Nanobody replacements against a CENP-V/GFA domain

The target is a CENP-V/GFA domain-containing protein, possibly just one domain of it.

Target sequence: MESLPEAHPQEDIYEGGCACGALRFRAQGVPKRVGLCHCMTCRRIHGSAFGSYAIYEHDDVEWSGATQAWLSSELGRRHFCPVCGSVAYMEYGDRSEIDMPLGAFDQTGIFEPTYELYCCRKEPWLPRGVRTEFDMDRD

Starting nanobody, numbered sequentially along its chain: EVQLVESGGGLVQAGGSLRLSCVASGINFSDNNFAWYRQPPGNERDWVATITPIGSADADSVKGRFTVSRDNAKNTLYLQMNSLEPEDTATYYCWDIRHFIWGQGTLVTVSS

Backbone model:
Amino acid sequence: MESLPEAHPQEDIYEGGCACGALRFRAQGVPKRVGLCHCMTCRRIHGSAFGSYAIYEHDDVEWSGATQAWLSSELGRRHFCPVCGSVAYMEYGDRSEIDMPLGAFDQTGIFEPTYELYCCRKEPWLPRGVRTEFDMDRD
Amino acid sequence: EVQLVESGGGLVQAGGSLRLSCVASGINFSDNNFAWYRQPPGNERDWVATITPIGSADADSVKGRFTVSRDNAKNTLYLQMNSLEPEDTATYYCWDIRHFIWGQGTLVTVSS
Repeated sequence: MESLPEAHPQEDIYEGGCACGALRFRAQGVPKRVGLCHCMTCRRIHGSAFGSYAIYEHDDVEWSGATQAWLSSELGRRHFCPVCGSVAYMEYGDRSEIDMPLGAFDQTGIFEPTYELYCCRKEPWLPRGVRTEFDMDRD
Repeated sequence: EVQLVESGGGLVQAGGSLRLSCVASGINFSDNNFAWYRQPPGNERDWVATITPIGSADADSVKGRFTVSRDNAKNTLYLQMNSLEPEDTATYYCWDIRHFIWGQGTLVTVSS
């Protein structure tokens, strides 16, 4: 599934960080895909009805500052700002991908989600049929 | 051009104290956030402490012994190190979080 248009050159740098500035990042190029997740962990971590993420190759994102982390699943580690508590990113033990919350980017309106995960948990007041919906994880 | 210059390192006996300074130039110091890292001999750089306008955080290994602070009028970041242990021996670096820039480092040696 193609997640994003080829709108940006690979030298484009997108910046962002946590609420207090103790963590900053530079993301090179467009993400591999952009999606929503309605699972209970994403809802609770973000204090929201869902999480929203730009998925990058781990090597395309550079974070500045130190995080605190917890192992949220067998496969993934979630990172937070130790000063303000903002959700920073999720990474996998094989260092394949890094999940970047859309809310951490300085610019708005630059990425559009194309799929939604765990729609079995999706709030009924959210619109349906707009994006590819998965009942659980992808595939 | 942003530059960070650390100073205040030296040789100190275990149980002693030192205060490190990091002077920043070429930036609006008040608008930026900074961290201290340290690199023990033959090892990777480890995070020590971070300071922002709203607060600070420090690594468990230094909690209660080290205090990070800043003086915006002097464009200076400080690290007060108390109850020093031989394991604190390292080159200490300041880090400009927004600009991804290291200082040159200042060596701290804690002797038993």

All structures and binding outcomes here are predictions from modeled interfaces, not measurements.

The binder's Ser56, in CDR2, grazes target Val83, while Phe100, in CDR3, lies against target Phe25, Arg26, Glu62, Trp63 and Ser64. Do Ser56 to Thr and Phe100 to Ile push affinity up or down?

Result: Sharply down, by prediction, and no reliable bound arrangement emerges. Isoleucine may cover this stretch of target strands less well than a flat ring, though the paired replacements cannot be judged separately.

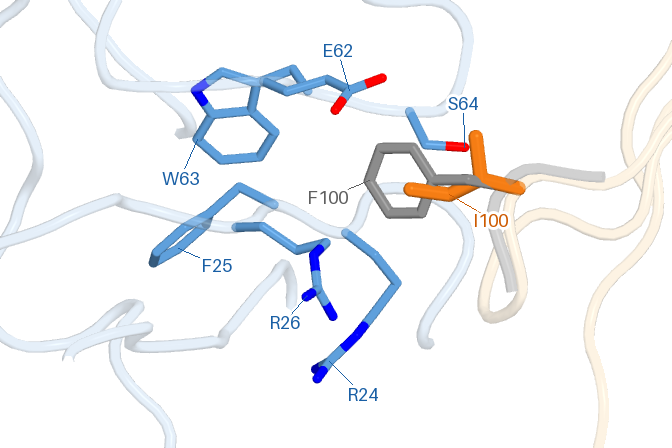
Phe100 to Ile beside target Phe25, Arg26, Glu62, Trp63 and Ser64, with the old side chain gray, the new one orange and target residues blue. Each close-up shows one of several predicted models, with close polar atoms joined by dashes; the discussion ignores those that don't recur across predictions.

In the binder's CDR2, Thr50 rests on target Ala22 and Ser56 brushes target Val83. Do Thr50 to Trp and Ser56 to Arg disrupt association?

Result: Yes, severe disruption is predicted, with no dependable placement on the target. Both new side chains are much larger and may crowd the target loops.

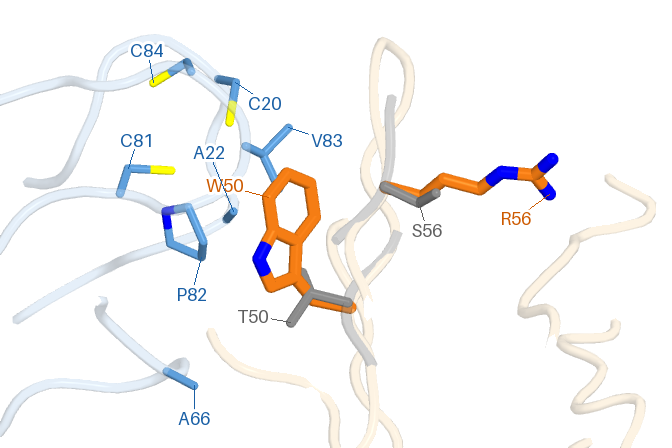
Thr50 to Trp and Ser56 to Arg, overlaid on the earlier pose near target Ala22, Pro82 and Val83.

Binder Thr52, in CDR2, touches target Cys20 and Ala22, and binder Arg98, in CDR3, sits near the similarly positive target Arg24. What happens to binding with Thr52 to Leu and Arg98 to Gln?

Result: It likely falls a long way, and the modeled complex is uncertain. Glutamine should relieve the charge repulsion, but any benefit is hidden, perhaps because leucine needs more room than threonine.

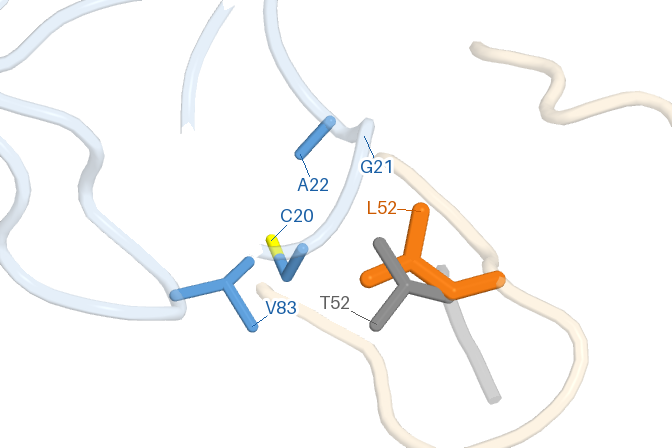
Thr52 to Leu near target Cys20, Gly21, Ala22 and Val83.

The binder's Asn33, in CDR1, hydrogen-bonds to the backbone of target Cys20 and Gly21, and its Phe100 covers the target strands around Phe25 and Trp63. Should I expect Asn33 to His and Phe100 to Tyr to boost binding?

Result: No, expect a steep decline, with no convincing pose. Tyrosine keeps the aromatic ring, so histidine may be failing to reproduce the amide's hydrogen bonds, although the added hydroxyl could also matter.

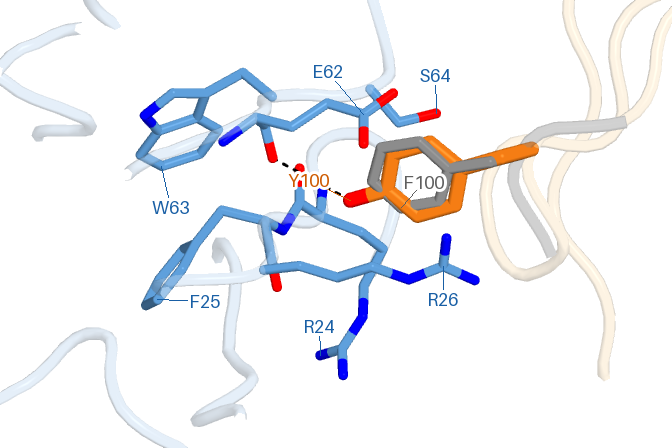
Phe100 to Tyr beside target Phe25, Arg26, Glu62, Trp63 and Ser64.

In CDR3, binder Ile97 nestles against target Ala22, Leu23, Arg24 and Ser64, and its backbone hydrogen-bonds to that serine. Binder His99 only skims target Arg26. Suppose Ile97 to Phe and His99 to Gln were introduced: what would happen to binding?

Result: It would probably weaken greatly, and the model cannot settle on a complex. A rigid ring may fit poorly where isoleucine sits, possibly displacing the backbone bond too.

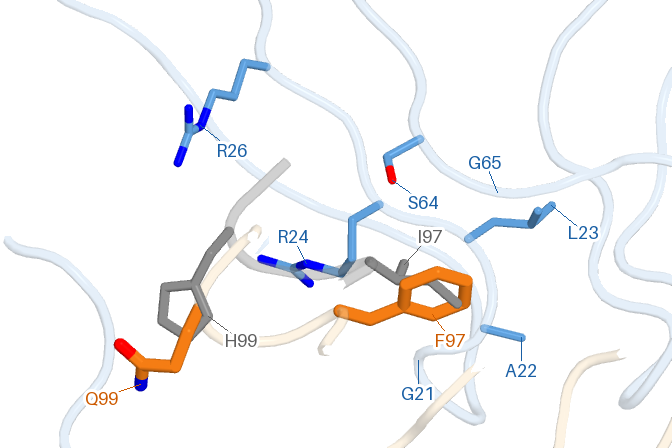
Ile97 to Phe and His99 to Gln near target Ala22, Leu23, Arg24, Arg26 and Ser64.

Binder Asp58, in CDR2, has no lasting contact with the target, whereas Phe100 meets target Phe25, Arg26, Glu62, Trp63 and Ser64. If my budget covers only improvements in binding, does Asp58 to Tyr with Phe100 to Trp qualify?

Result: It qualifies, as predicted binding goes up, and both replacements enter the working design. Trp100 keeps the same partners, and Tyr58 lightly touches target Gln68. Binder Thr50 and Ala57 gain contact with target Val83. However, Thr50 leaves target Ala22, and target Cys20 loses its contact with Thr52 and its hydrogen bond from Asn33. The broader tryptophan ring plausibly covers the strands more fully, but Tyr58 may share the credit.

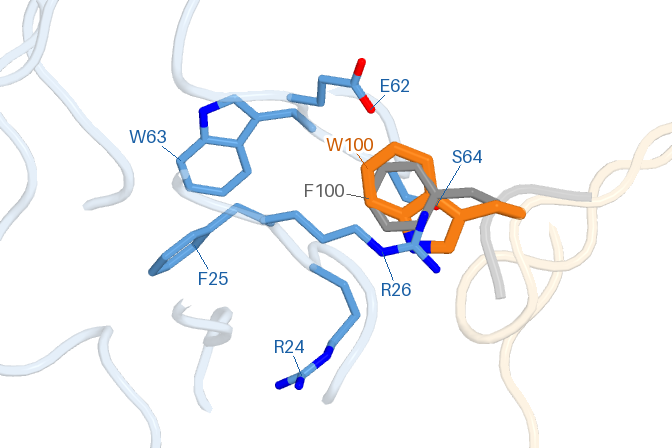
Phe100 to Trp against target Phe25, Arg26, Glu62, Trp63 and Ser64.

In the working design, CDR2's Ala57 touches target Pro82 and Val83, and Ile97 meets target Ala22, Arg24, Ser64 and Gly65. Which way do Ala57 to Pro and Ile97 to Thr move affinity?

Result: Far down, in the prediction, which offers no trustworthy pose. Proline restricts the backbone, and threonine gives up nonpolar surface. Either could loosen the fit.

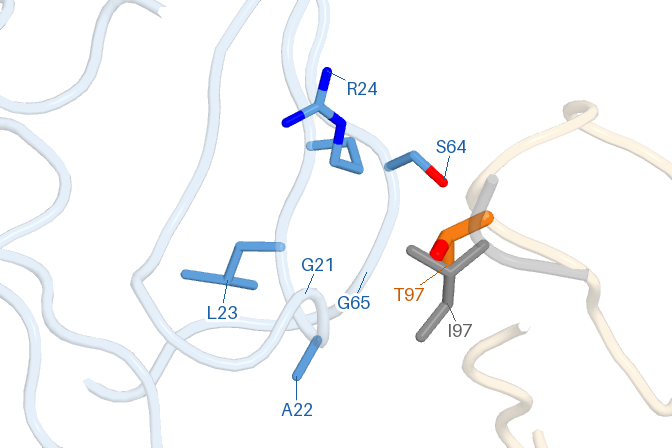
Ile97 to Thr, overlaid on the earlier pose near target Ala22, Arg24, Ser64 and Gly65.

Binder Gly55, in CDR2, makes glancing contact with target Val83, and Ala57 lies against that valine and target Pro82. Do Gly55 to Ala and Ala57 to Lys disrupt association?

Result: Yes, modeled association suffers badly and the binder's position is unresolved. A long, charged lysine seems ill suited to this nonpolar spot, and the loop may need glycine's flexibility.

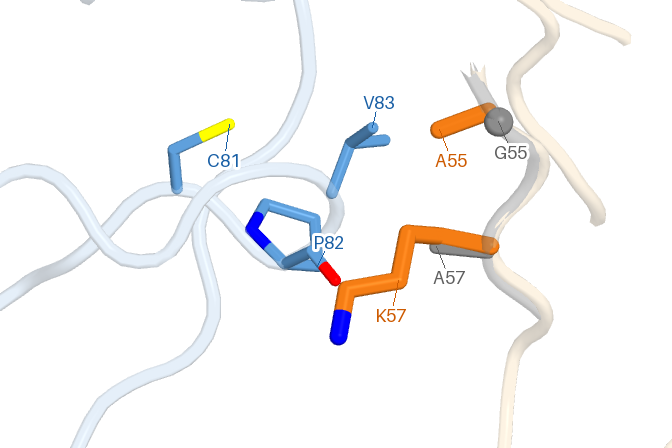
Gly55 to Ala and Ala57 to Lys, overlaid on the earlier pose beside target Cys81, Pro82 and Val83.

Binder Thr52 now contacts target Ala22 and Val83, while Ala57 contacts target Pro82 and Val83. What happens to binding in the variant with Thr52 to Phe and Ala57 to Met?

Result: It likely drops sharply, with no well-defined complex. Both newcomers are hydrophobic, like the surface they face, so excess size seems the better explanation.

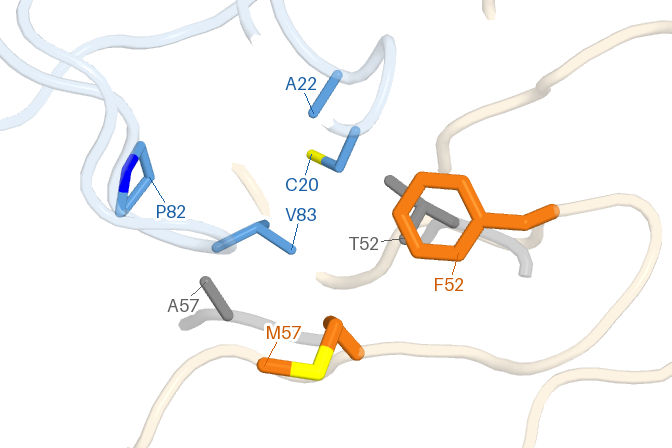
Thr52 to Phe and Ala57 to Met near target Ala22, Pro82 and Val83.

Binder Asn32, in CDR1, makes no consistent target contact. Trp95, in CDR3, leans on target Ser64 and hydrogen-bonds to it. Should I expect a boost from Asn32 to Glu and Trp95 to Tyr?

Result: Yes, a boost in binding is likely, and the working design takes on both. Tyr95 preserves the contact and the hydrogen bond, Glu32 stays clear of the target, and binder Asn33 regains its bond to the backbone of target Cys20. Tyrosine, like tryptophan, offers a large ring with a polar group and may seat a little better. The contacts do not reveal which replacement helps.

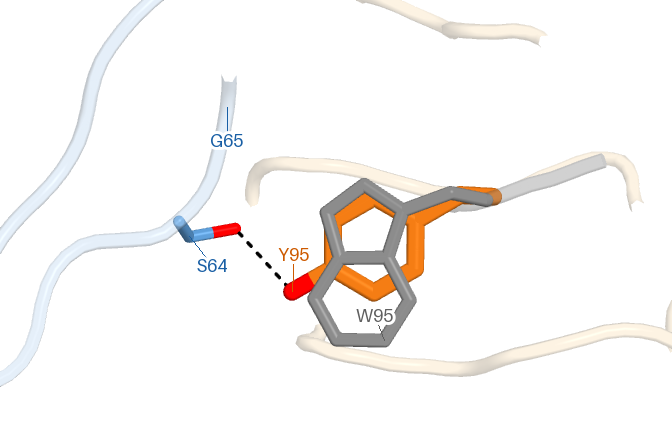
Trp95 to Tyr beside target Ser64 and Gly65.

Binder Asn33 hydrogen-bonds to the backbone of target Cys20 and Gly21, and Tyr95 to target Ser64. Suppose the next step made Asn33 to Tyr and Tyr95 to Asn: how would binding respond?

Result: It would probably be much weaker, and no credible pose is found. The exchange may put too much bulk against the target loop while leaving too short a side chain to reach the serine.

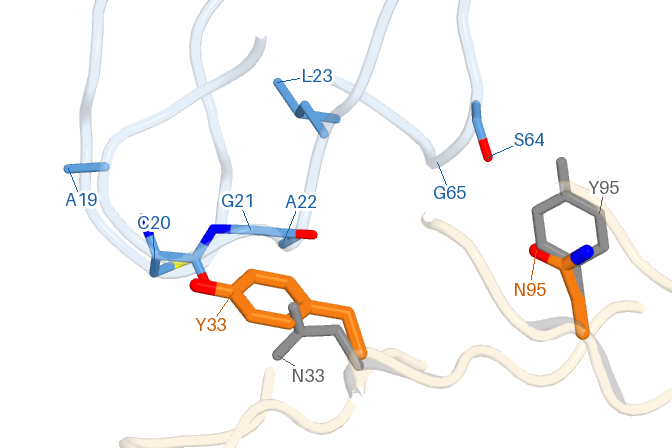
Asn33 to Tyr and Tyr95 to Asn, overlaid on the earlier pose near target Cys20, Gly21 and Ser64.

Binder Tyr95 and Ile97 both engage target Ser64, and Ile97 also touches target Ala22, Leu23, Arg24 and Gly65. On a budget reserved for stronger binders, does Tyr95 to His with Ile97 to Asn qualify?

Result: It doesn't. Predicted binding plunges and the docking is unreliable. Histidine has less reach than tyrosine, and polar asparagine is probably a poor substitute for isoleucine's hydrocarbon surface.

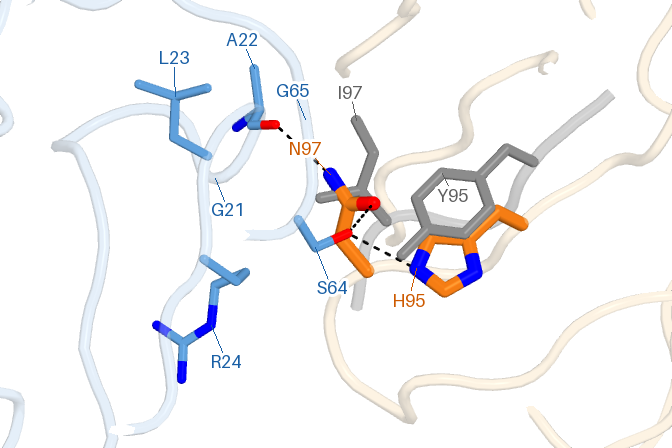
Tyr95 to His and Ile97 to Asn near target Ala22, Leu23, Arg24, Ser64 and Gly65.

Binder Ile54, in CDR2, rests against target Cys20 and Val83, and Tyr95 against target Ser64. Would you say Ile54 to Tyr and Tyr95 to Ser raise or lower affinity?

Result: They are predicted to lower it greatly, leaving the bound geometry in doubt. Serine keeps a hydroxyl but loses the ring that presumably positions it, while tyrosine may be awkward in the isoleucine's place.

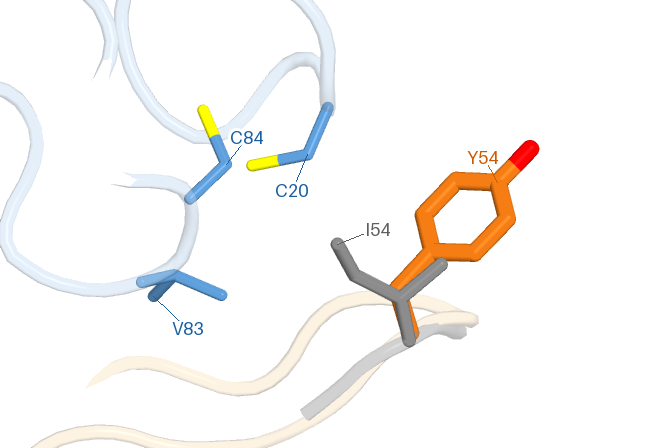
Ile54 to Tyr, overlaid on the earlier pose beside target Cys20, Val83 and Cys84.

Binder Ser56 sits at the fringe of target Val83, and Tyr95 both touches and hydrogen-bonds to target Ser64. Is association disrupted by Ser56 to Gly and Tyr95 to Leu?

Result: Yes, heavily, according to a model that cannot place the binder with confidence. Leucine's side chain cannot form the hydrogen bond, and glycine may make CDR2 too mobile.

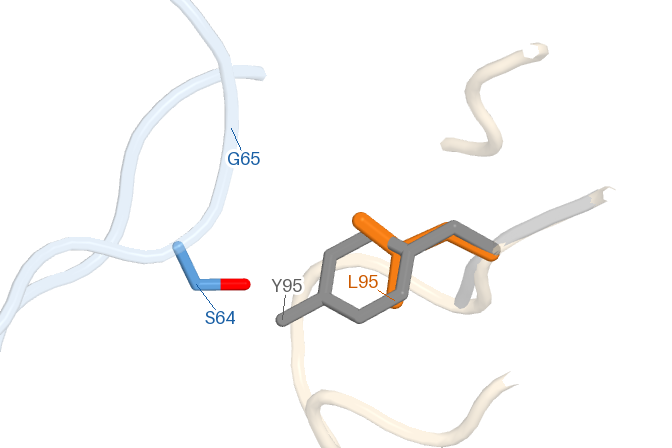
Tyr95 to Leu, overlaid on the earlier pose beside target Ser64 and Gly65.

Binder Ile54 touches target Cys20 and Val83, while Ile97 spans target Ala22 through Arg24, plus Ser64 and Gly65. What happens to binding with Ile54 to Leu and Ile97 to Leu?

Result: It likely goes down a great deal. Leu54 keeps only target Cys20, and Leu97 keeps only target Ala22 and the backbone bond to Ser64. Binder Thr52 also loses target Val83. Leucine matches isoleucine in size but branches farther from the backbone, which suggests that shape matters at one or both positions.

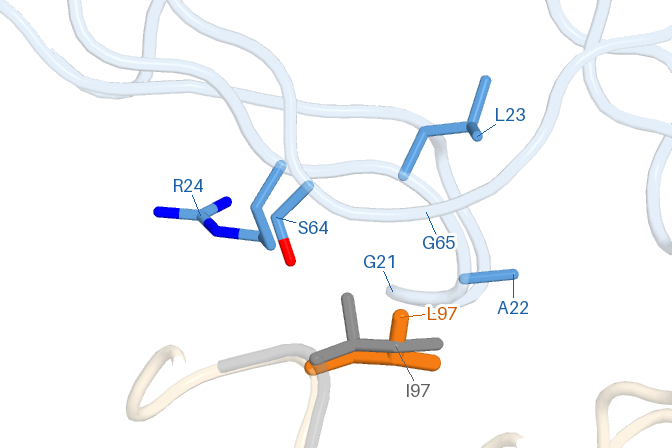
Ile97 to Leu near target Ala22, Leu23, Arg24, Ser64 and Gly65.

The binder's Thr50 and Thr52 each lie against target Ala22 and Val83. Should I expect Thr50 to Asp and Thr52 to Ile to strengthen binding?

Result: No, expect a large decline and no clear binding mode. Aspartate would bring a charge to a nonpolar surface. Isoleucine, like the leucine and phenylalanine tried here, adds bulk and removes the hydroxyl.

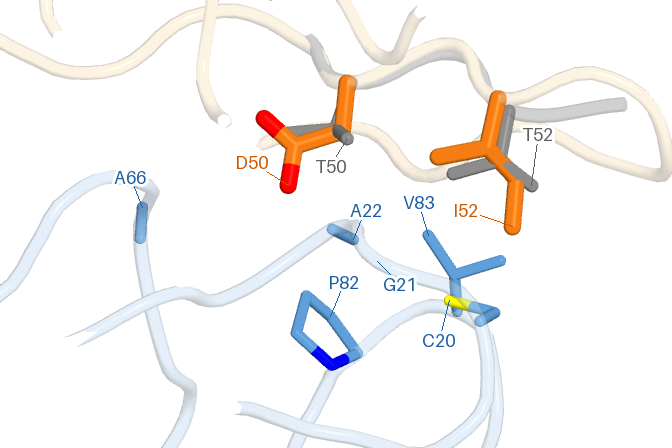
Thr50 to Asp and Thr52 to Ile, overlaid on the earlier pose near target Ala22 and Val83.

Binder Gly55 just reaches target Val83, and Ile97 sits between the target's Ala22 to Arg24 stretch and its Ser64 and Gly65. Suppose Gly55 to Ile and Ile97 to Trp were introduced: what then for binding?

Result: It would probably weaken drastically, with no firm pose to inspect. Both replacements add considerable volume and may hold the binder away from the target.

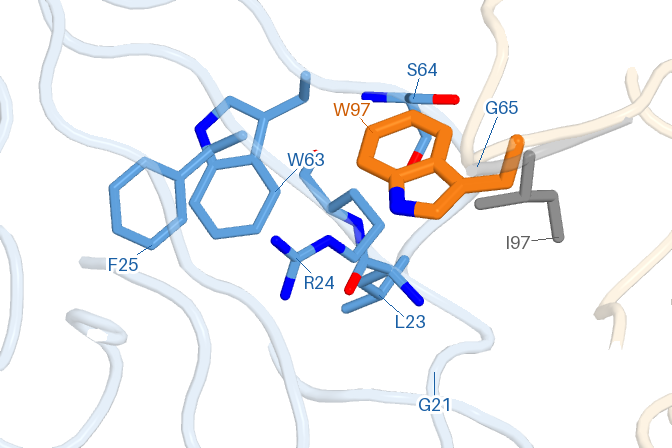
Ile97 to Trp, overlaid on the earlier pose near target Leu23, Arg24, Trp63 and Ser64.

Binder Ile54 contacts target Cys20 and Val83, and Tyr95 hydrogen-bonds to target Ser64. If I can pay only for gains in binding, does Ile54 to Thr with Tyr95 to Asp qualify?

Result: It doesn't, since computed binding is far weaker and the complex is poorly defined. Threonine offers less nonpolar surface, and aspartate, like asparagine and serine before it, may be too short to stand in for the ring.

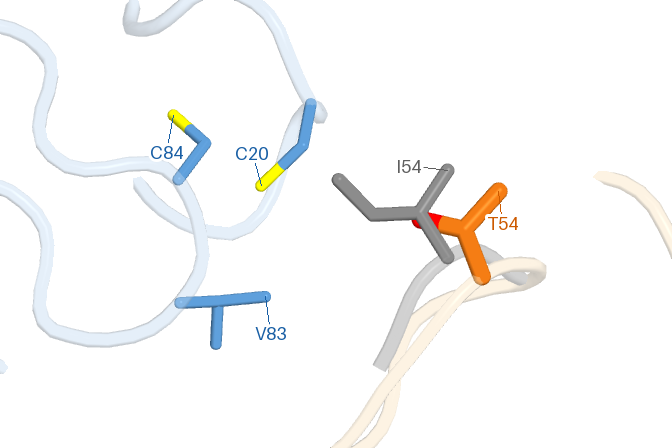
Ile54 to Thr, overlaid on the earlier pose beside target Cys20, Val83 and Cys84.

The best design overall carries Asn32 to Glu, Asp58 to Tyr, Trp95 to Tyr and Phe100 to Trp. It is predicted to bind far better than the starting nanobody, through a confidently modeled interface.

Final sequence: EVQLVESGGGLVQAGGSLRLSCVASGINFSDENFAWYRQPPGNERDWVATITPIGSAYADSVKGRFTVSRDNAKNTLYLQMNSLEPEDTATYYCYDIRHWIWGQGTLVTVSS

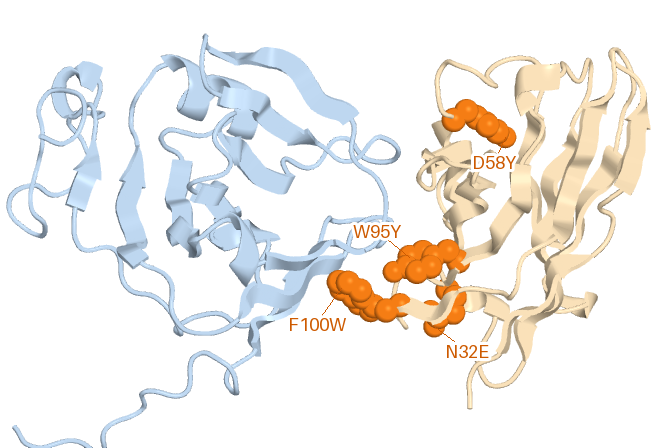
The final complex, with the target pale blue, the binder pale orange and side chains that differ from the start as orange spheres.

What does this target want from a binder? Every step changed two residues, so single-position preferences remain inferences. In CDR3, the predictions favor a broad aromatic at 100, with tryptophan covering target Phe25, Arg26 and Glu62 through Ser64. They favor isoleucine at 97, whose backbone bonds to target Ser64, and a large hydrogen-bonding aromatic at 95, with tyrosine engaging that same serine.

Against the target loops, the predictions favor binder Asn33 for backbone hydrogen bonds to Cys20 and Gly21. They also favor compact, uncharged Thr50, Thr52, Ile54 and Ala57 over the nonpolar patch formed by target Cys20, Ala22, Pro82 and Val83, with the binder's framework Trp47 resting on target Ala66 and Pro82.

The predictions argue against bulk or charge at binder positions 50, 52 and 57, rings at 33, smaller side chains than tyrosine at 95, and even close relatives of isoleucine at 54 and 97. They give no reason to change Gly55 or Ser56.